Client: The target is ribonuclease HI from Candidatus Omnitrophota.

Target sequence: MTIHAKKVFIFTDGGSRGNPGPSAIGVVLKDETGKVIDQVSQYIGSGTNNVAEYMAVVHGLISASNLGYKNISLFMDSQLIARHLEGSYKINDDTLKKYYGIIKALFKGFNSIEITEIPREQNKEADSLVNQALDSAMKNNVNFNPAHARAATRIIK

Starting binder: EESSNREFVKIFIVILKGLDDGDLSKEAVKFFIELLEYFEKNGPPPLKEVFKEMKEILKEYLKNQ

Structure prediction before any mutation:
Amino acid sequence: MTIHAKKVFIFTDGGSRGNPGPSAIGVVLKDETGKVIDQVSQYIGSGTNNVAEYMAVVHGLISASNLGYKNISLFMDSQLIARHLEGSYKINDDTLKKYYGIIKALFKGFNSIEITEIPREQNKEADSLVNQALDSAMKNNVNFNPAHARAATRIIK
Amino acid sequence: EESSNREFVKIFIVILKGLDDGDLSKEAVKFFIELLEYFEKNGPPPLKEVFKEMKEILKEYLKNQ
């Protein structure tokens, strides 16, 4: 009986400045009315675009699980990651296989997961959160406010 | 609790990132395996399969060292 099943809409983006380079994730969760019910904007250190995209999915699924959702509609602007998660493409990269394994383990906690590739223009909120995290990390490293520098150091360590 | 699950995500990121960079010592990896074994038994049930998967990833890493 799924008449009253809650569905969450998860928009994920990950990116780096350089490949590899400073990287971050952006995640937006929306309920069925389109209301934003959770967001993640997080610097994740040096890495690749693809690793960041996978980590954004991990974060989105954990957030959905925390909120009690069992039915997921997952949106991303990466064709490669979308095709990996759909099972359409074989994963040849050993690093990406690790993240894929974690995501498949997370899938076991949900009743349904729909995956949709969307144009970048439809993923602006998640993209903004990625840039926000990257910009914040760069400011803490270059233009130190002493309080911000101490906080960033504790977070990074 | 909900804040607990977010802290586990942070731990997962640290571990996976350290593996990618080659920055984790064998001692750190063994510590994380023990921590994951504890959380597999005592942590949030919805994350049990994730703890198992992370542990297996780390065990495979040790074999290749």

Consultant: All the structures and binding outcomes here are computed rather than measured.

Client: What does Leu19Ile + Phe31Glu + Pro46Ala do to the binder?

Consultant: It ranks better and becomes the running best. Ile19, in helix 1, rests against target Lys98, which leucine only grazed. Positions 31 and 46 still make little contact. Elsewhere, binder Arg6 gains a hydrogen bond to the target's Gln39 backbone, and binder Phe12 meets target Ile62. Closer packing may help, but no single mutation can take the credit.

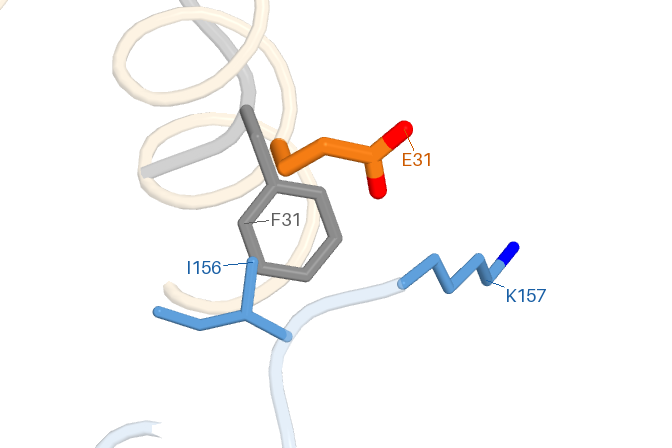
Phe31Glu near target Ile156 and Lys157, with the old side chain gray, the new one orange and target residues blue. The close-ups each come from a single predicted structure, whose polar contacts are dashed; the text goes by what most predictions agree on, which may be fewer bonds.

Client: And Lys17Pro + Glu34Tyr + Met54Gln + Ile57Phe?

Consultant: That ranks far worse, with no reliable pose. Binder Lys17 had hydrogen-bonded to the target's Ser46 backbone, while Met54 and Ile57 lay against target Ile102. Proline could disrupt helix 1, and glutamine puts a polar group at a hydrophobic contact.

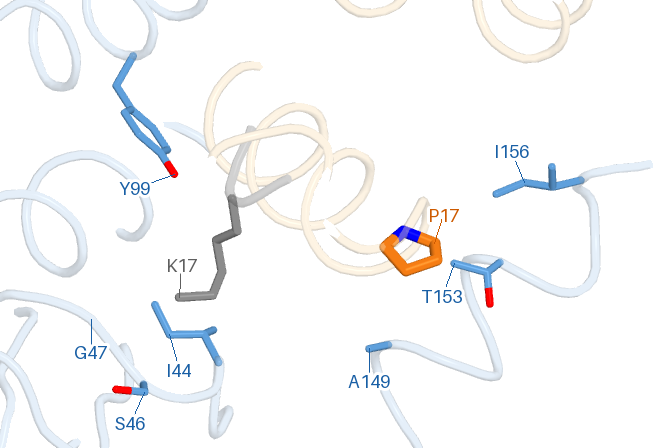
Lys17Pro laid onto the earlier design's pose, near target Ile44, Ser46 and Gly47.

Client: What about Val14Thr + Lys17Arg + Phe39Leu + Ala46Met?

Consultant: The ranking is about the same, so the running best stays. Binder Arg17 bonds to the backbone of target Ile44 as well as Ser46, Met46 settles on target Ser65, and position 14 trades target Ala149 for Phe144. Binder Arg6 loses its bond to target Gln39, so gains and losses may cancel.

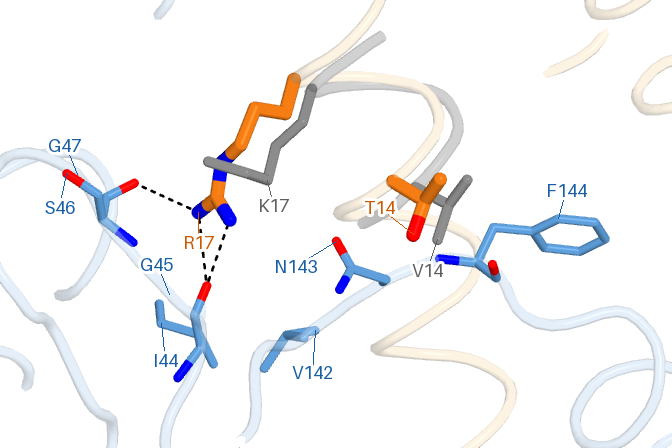
Lys17Arg and Val14Thr with target Ile44, Ser46 and Phe144.

Client: How does Glu7Arg + Glu53Phe fare?

Consultant: It is expected to enhance affinity, and both mutations carry forward. In helix 3, Phe53 covers target Gly101 and Ile102, as glutamate did, and adds Lys98. Glycine's lack of a side chain plausibly leaves room for a flat ring. Binder position 7, previously free, now touches target Ile155 and Ile156 and bonds to the Ile155 backbone. Either mutation could be responsible.

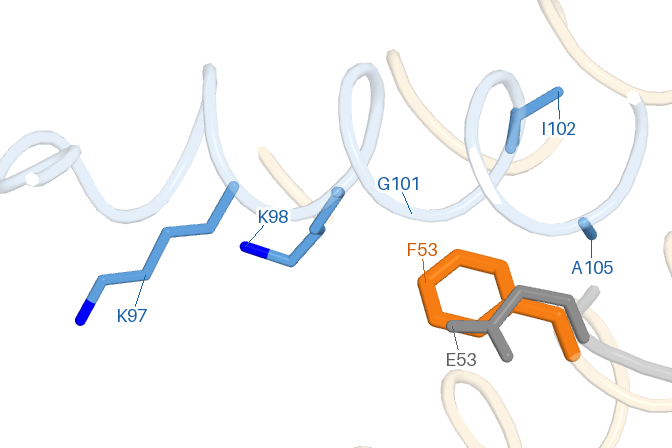
Glu53Phe with target Lys98, Gly101 and Ile102.

Client: What happens with Leu16Val alone?

Consultant: It ranks far better and is the new running best. Valine keeps leucine's contacts with target Lys98 and Tyr99 but gives up Ile102, and binder Arg6 gains a hydrogen bond to target Ser63. A shorter side chain may let helix 1 seat more comfortably, though the contacts don't explain so large a gain.

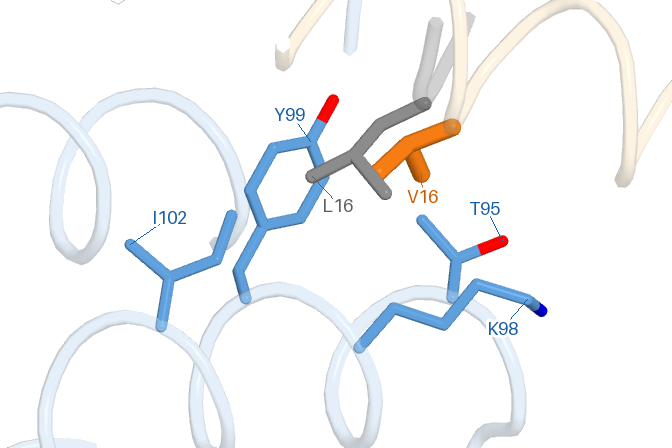
Leu16Val among target Thr95, Lys98, Tyr99 and Ile102.

Client: And Asn5Tyr + Phe32Leu?

Consultant: This pair ranks worse. Tyr5 lies against target Ile62 and Asn66 but lacks asparagine's hydrogen bond to Asn66, while Leu32 only brushes the target. Binder Arg6 also loses its bond to target Ser63. The added packing apparently doesn't compensate.

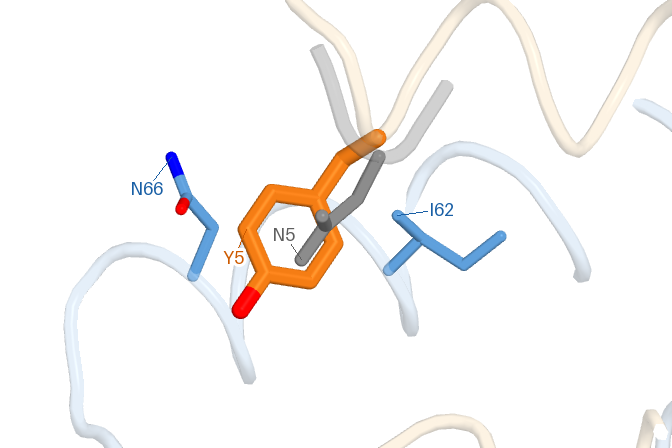
Asn5Tyr beside target Ile62 and Asn66.

Client: What does Glu2Thr + Arg6His change?

Consultant: The ranking hardly moves, and neither is kept. Position 2 loses its backbone hydrogen bond to target Asn66. Arg6 had a salt bridge to target Asp38 and contacts with His59 and Ser63; histidine instead packs and bonds at target Gln42. The salt bridge therefore looks replaceable.

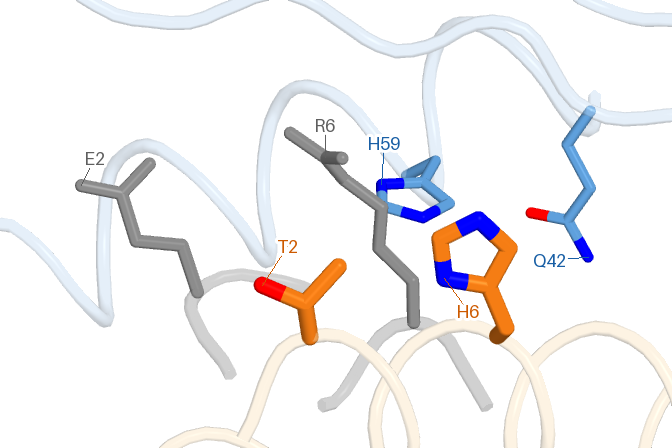
Arg6His and Glu2Thr near target Gln42 and His59, with the old binder laid onto the new pose.

Client: How about Arg6Gln + Ile13Ala?

Consultant: It ranks level with the running best, which stays. Gln6 also turns to target Gln42, forming a hydrogen bond. Ala13 only skims target Met55, where isoleucine packed. The pose shifts, and binder Lys17 loses its bond to target Ser46. One mutation may be offsetting the other.

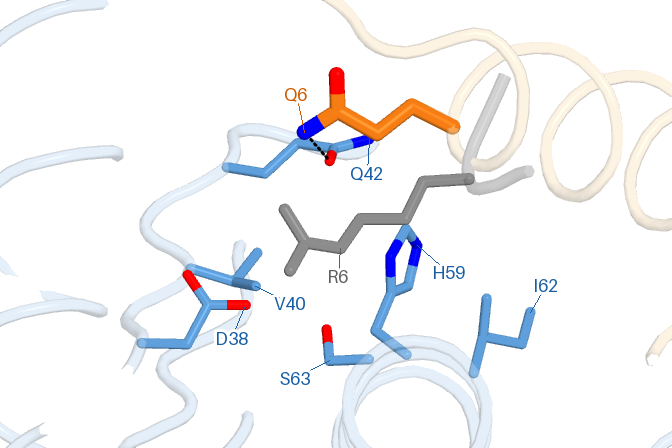
Arg6Gln with target Asp38, Gln42 and His59.

Client: And Val16Met + Glu49Asp + Phe53Ser?

Consultant: These are expected to reduce affinity. Met16 keeps target Tyr99 but loses Lys98. The shorter Asp49 loses glutamate's salt bridge to target Lys108, and Ser53 scarcely reaches the surface the ring covered. The binder shifts, its Asp20 leaving target Thr95. Any of these losses could matter.

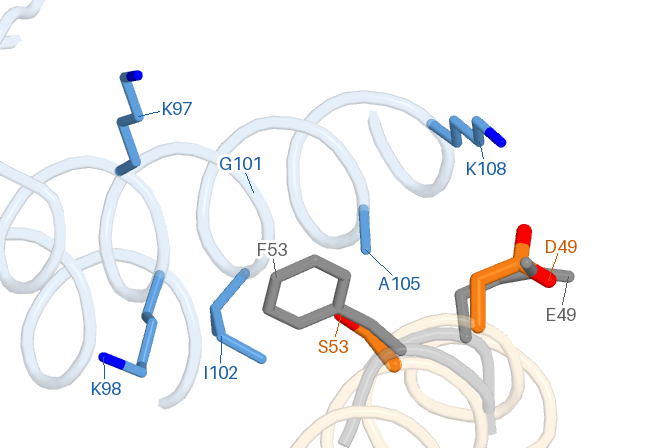
Phe53Ser and Glu49Asp with target Gly101, Ile102 and Lys108.

Client: Where does Val14Thr + Phe53Lys land?

Consultant: It ranks worse. Position 14 has no stable contact before or after. Lys53 touches target Gly101 but loses Lys98 and Ile102, and brings positive charge to a lysine-rich helix. Losing the ring is the likelier cause.

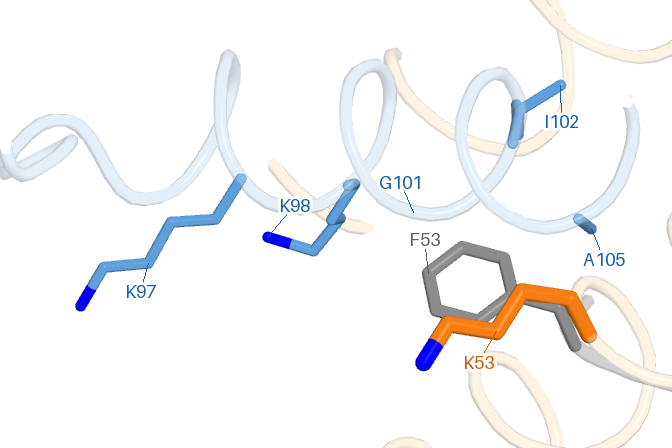
Phe53Lys with target Lys98, Gly101 and Ile102.

Client: What about Arg6His + Lys17Ser + Phe53Asp?

Consultant: The combination ranks far worse and yields no trustworthy pose. His6 was tolerated earlier, so suspicion falls on Ser17, probably too short to reach target Ser46, and Asp53, a small charged group facing hydrophobic target Ile102.

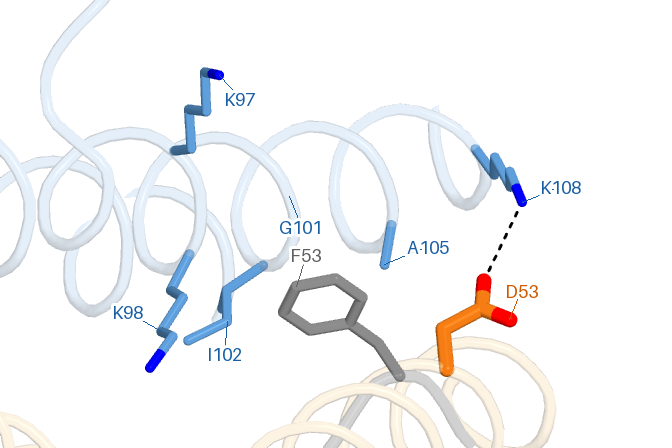
Phe53Asp with target Lys98, Gly101 and Ile102.

Client: And Val16Ala + Glu31Gln?

Consultant: A large reduction in affinity is expected. Ala16 retains target Tyr99 but loses Lys98, while position 31 stays off the interface. The pose moves, separating binder Asp20 from target Thr95 and binder Val50 from target Ile102. Alanine probably leaves too much space unfilled.

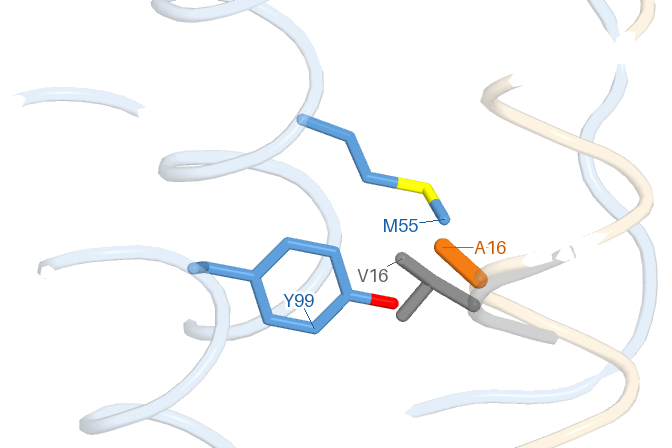
Val16Ala near target Met55 and Tyr99, with the old binder laid onto the new pose.

Client: What does Asn5Leu do by itself?

Consultant: It ranks far worse, and no dependable pose emerges. Leucine is similar in size to asparagine but cannot make the side-chain hydrogen bond to target Asn66. Together with the tyrosine result, this suggests that the amide matters.

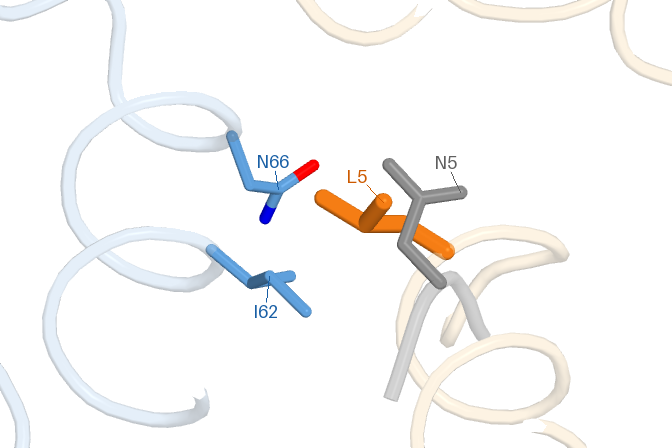
Asn5Leu beside target Ile62 and Asn66.

Client: How does Arg6Lys + Val14Thr do?

Consultant: It ranks better and takes over as the running best. Lys6 gives up arginine's links to target Asp38 and Ser63, bonding instead to the Ser41 backbone and to Gln42. Exposed backbone on a strand offers partners for such a hydrogen-bond donor. Binder Val9 also gains target Met55. Thr14 has no stable contact, so lysine is the likelier contributor.

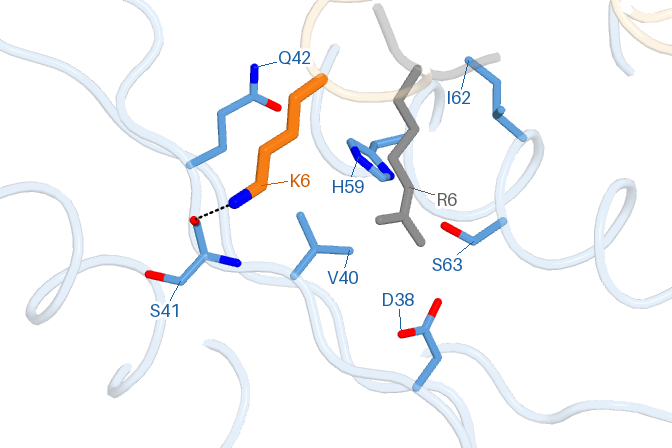
Arg6Lys with target Asp38, Ser41 and Gln42.

Client: And Val16Trp + Glu49Phe?

Consultant: That ranks far worse, without a credible pose. Tryptophan probably overfills valine's place against target Lys98 and Tyr99, and Phe49 cannot form the salt bridge to target Lys108.

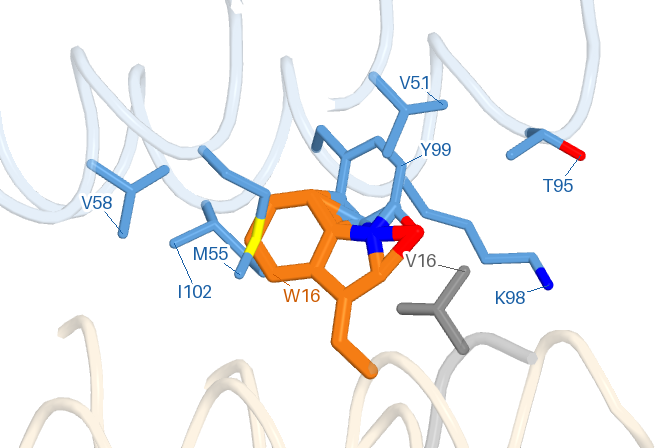
Val16Trp among target Met55, Lys98, Tyr99 and Ile102.

Client: What comes of Lys10Ile + Lys17Asp + Tyr38Trp?

Consultant: Affinity is expected to fall. Ile10 nestles against target Ile44, Ala149 and Ala152, where lysine made little contact, and Trp38 stays off the interface. Asp17 loses the bond to the target's Ser46 backbone, which may outweigh the new packing.

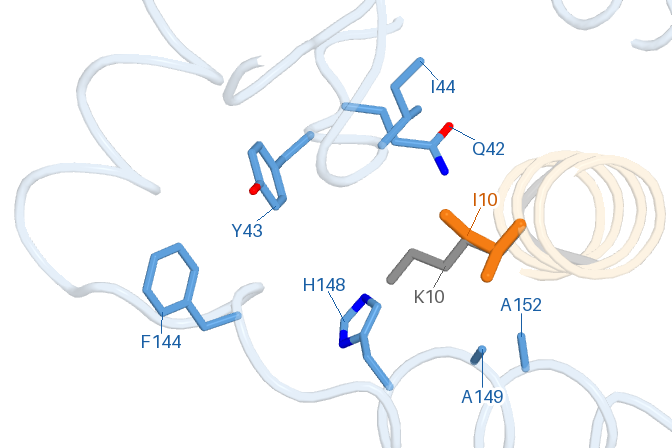
Lys10Ile with target Ile44, Ala149 and Ala152.

Client: And Ile13Gly alone?

Consultant: It ranks worse. Isoleucine sat on target Ile44 and Met55, which glycine cannot cover, and binder Val9 and Lys17 lose contacts too. Since alanine was tolerated alongside Gln6, glycine's tendency to loosen a helix may add to the cost.

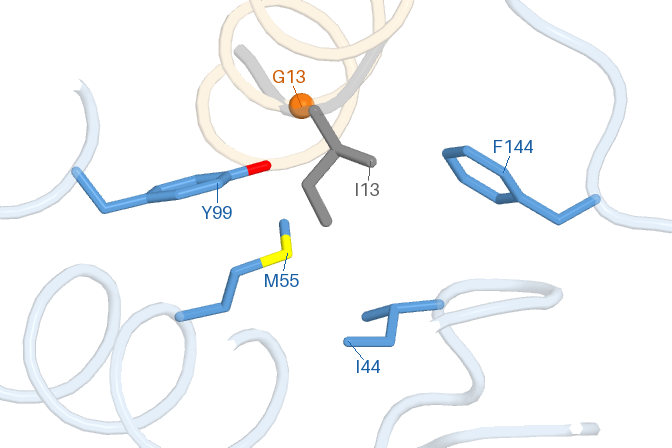
Ile13Gly with target Ile44, Met55 and Tyr99.

Client: What about Glu1Ser + Ile13Tyr + Pro45Ile + Ile57Leu?

Consultant: This set is expected to enhance affinity and becomes the running best. Tyr13 keeps target Ile44 and Met55, extends to Val51 and Tyr99, and bonds to the Ser46 backbone, which binder Lys17 releases. A hydrophobic ring with a polar tip seems suited to this site. Leu57 closes onto target Lys98, and binder Lys10 bonds to the target's Ile44 backbone. Ser1 and Ile45 make little or no contact. Tyrosine is a plausible driver, but isn't tested alone.

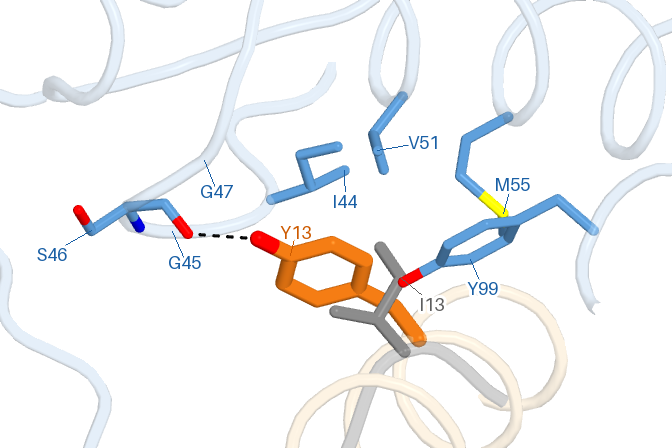
Ile13Tyr with target Ile44, Ser46, Val51, Met55 and Tyr99.

Client: And Glu2Lys + Lys10Ile + Phe12Val?

Consultant: They rank worse. Lys2 turns a like-charge encounter with target Asp38 into a salt bridge, and Val12 packs against target Met55 and Ile102. However, Ile10 trades the hydrogen bond to target Ile44 for packing, and binder Lys6 leaves target His59. Those losses may dominate, but the contacts don't settle it.

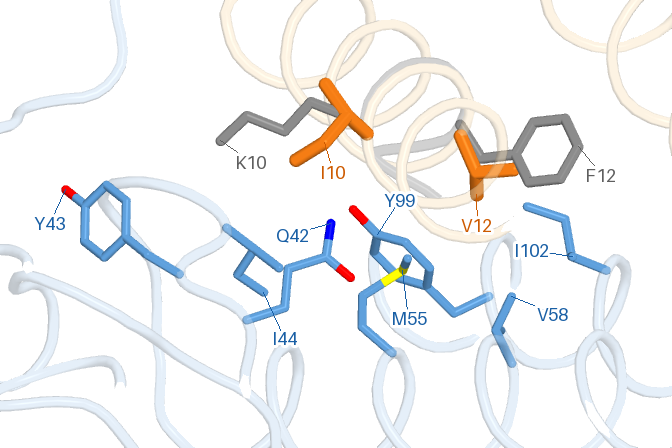
Lys10Ile and Phe12Val with target Ile44, Met55 and Ile102.

Client: Which design is best overall?

Consultant: The one reached with Glu1Ser + Ile13Tyr + Pro45Ile + Ile57Leu. It also carries Arg6Lys, Glu7Arg, Val14Thr, Leu16Val, Leu19Ile, Phe31Glu, Pro46Ala and Glu53Phe. It ranks far better than the start, with a confidently predicted interface.

Its sequence: SESSNKRFVKIFYTIVKGIDDGDLSKEAVKEFIELLEYFEKNGPIALKEVFKFMKELLKEYLKNQ

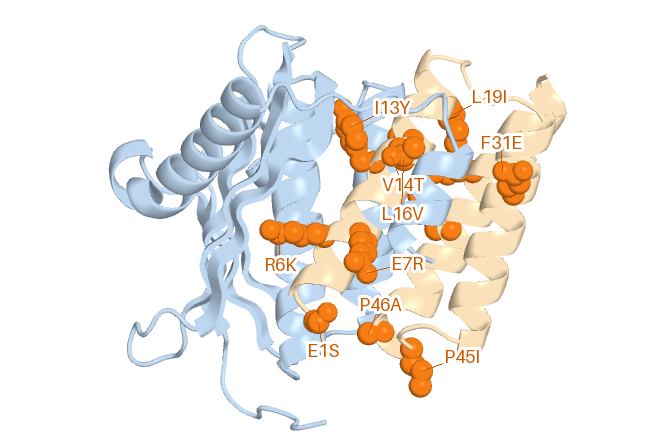
The whole final complex, target pale blue and binder pale orange, with side chains that differ from the start as orange spheres.

Client: So what does this target want from a binder?

Consultant: The predictions favor an interface carried by helices 1 and 3. On helix 1, single mutations give the clearest evidence for Asn5, bonding to target Asn66, and for a compact valine at 16, against target Lys98 and Tyr99. They also favor tyrosine at 13, spanning target Ile44, Met55 and Tyr99, and lysines at 6 and 10 that bond to the target's strand backbone. Binder Asp20 pairs with target Thr95 and Lys98, and Ile19 packs beside it.

On helix 3, they favor an aromatic ring at 53 over target Gly101 and Ile102, hydrophobic neighbors at 50, 54 and 57, and a glutamate at 49 long enough to reach target Lys108.

They disfavor leucine or tyrosine at 5, glycine at 13 and leucine at 16. With less certainty, since other mutations came along, avoid alanine or bulky residues at 16, polar or charged residues at 53, isoleucine at 10, and proline or short polar side chains at 17.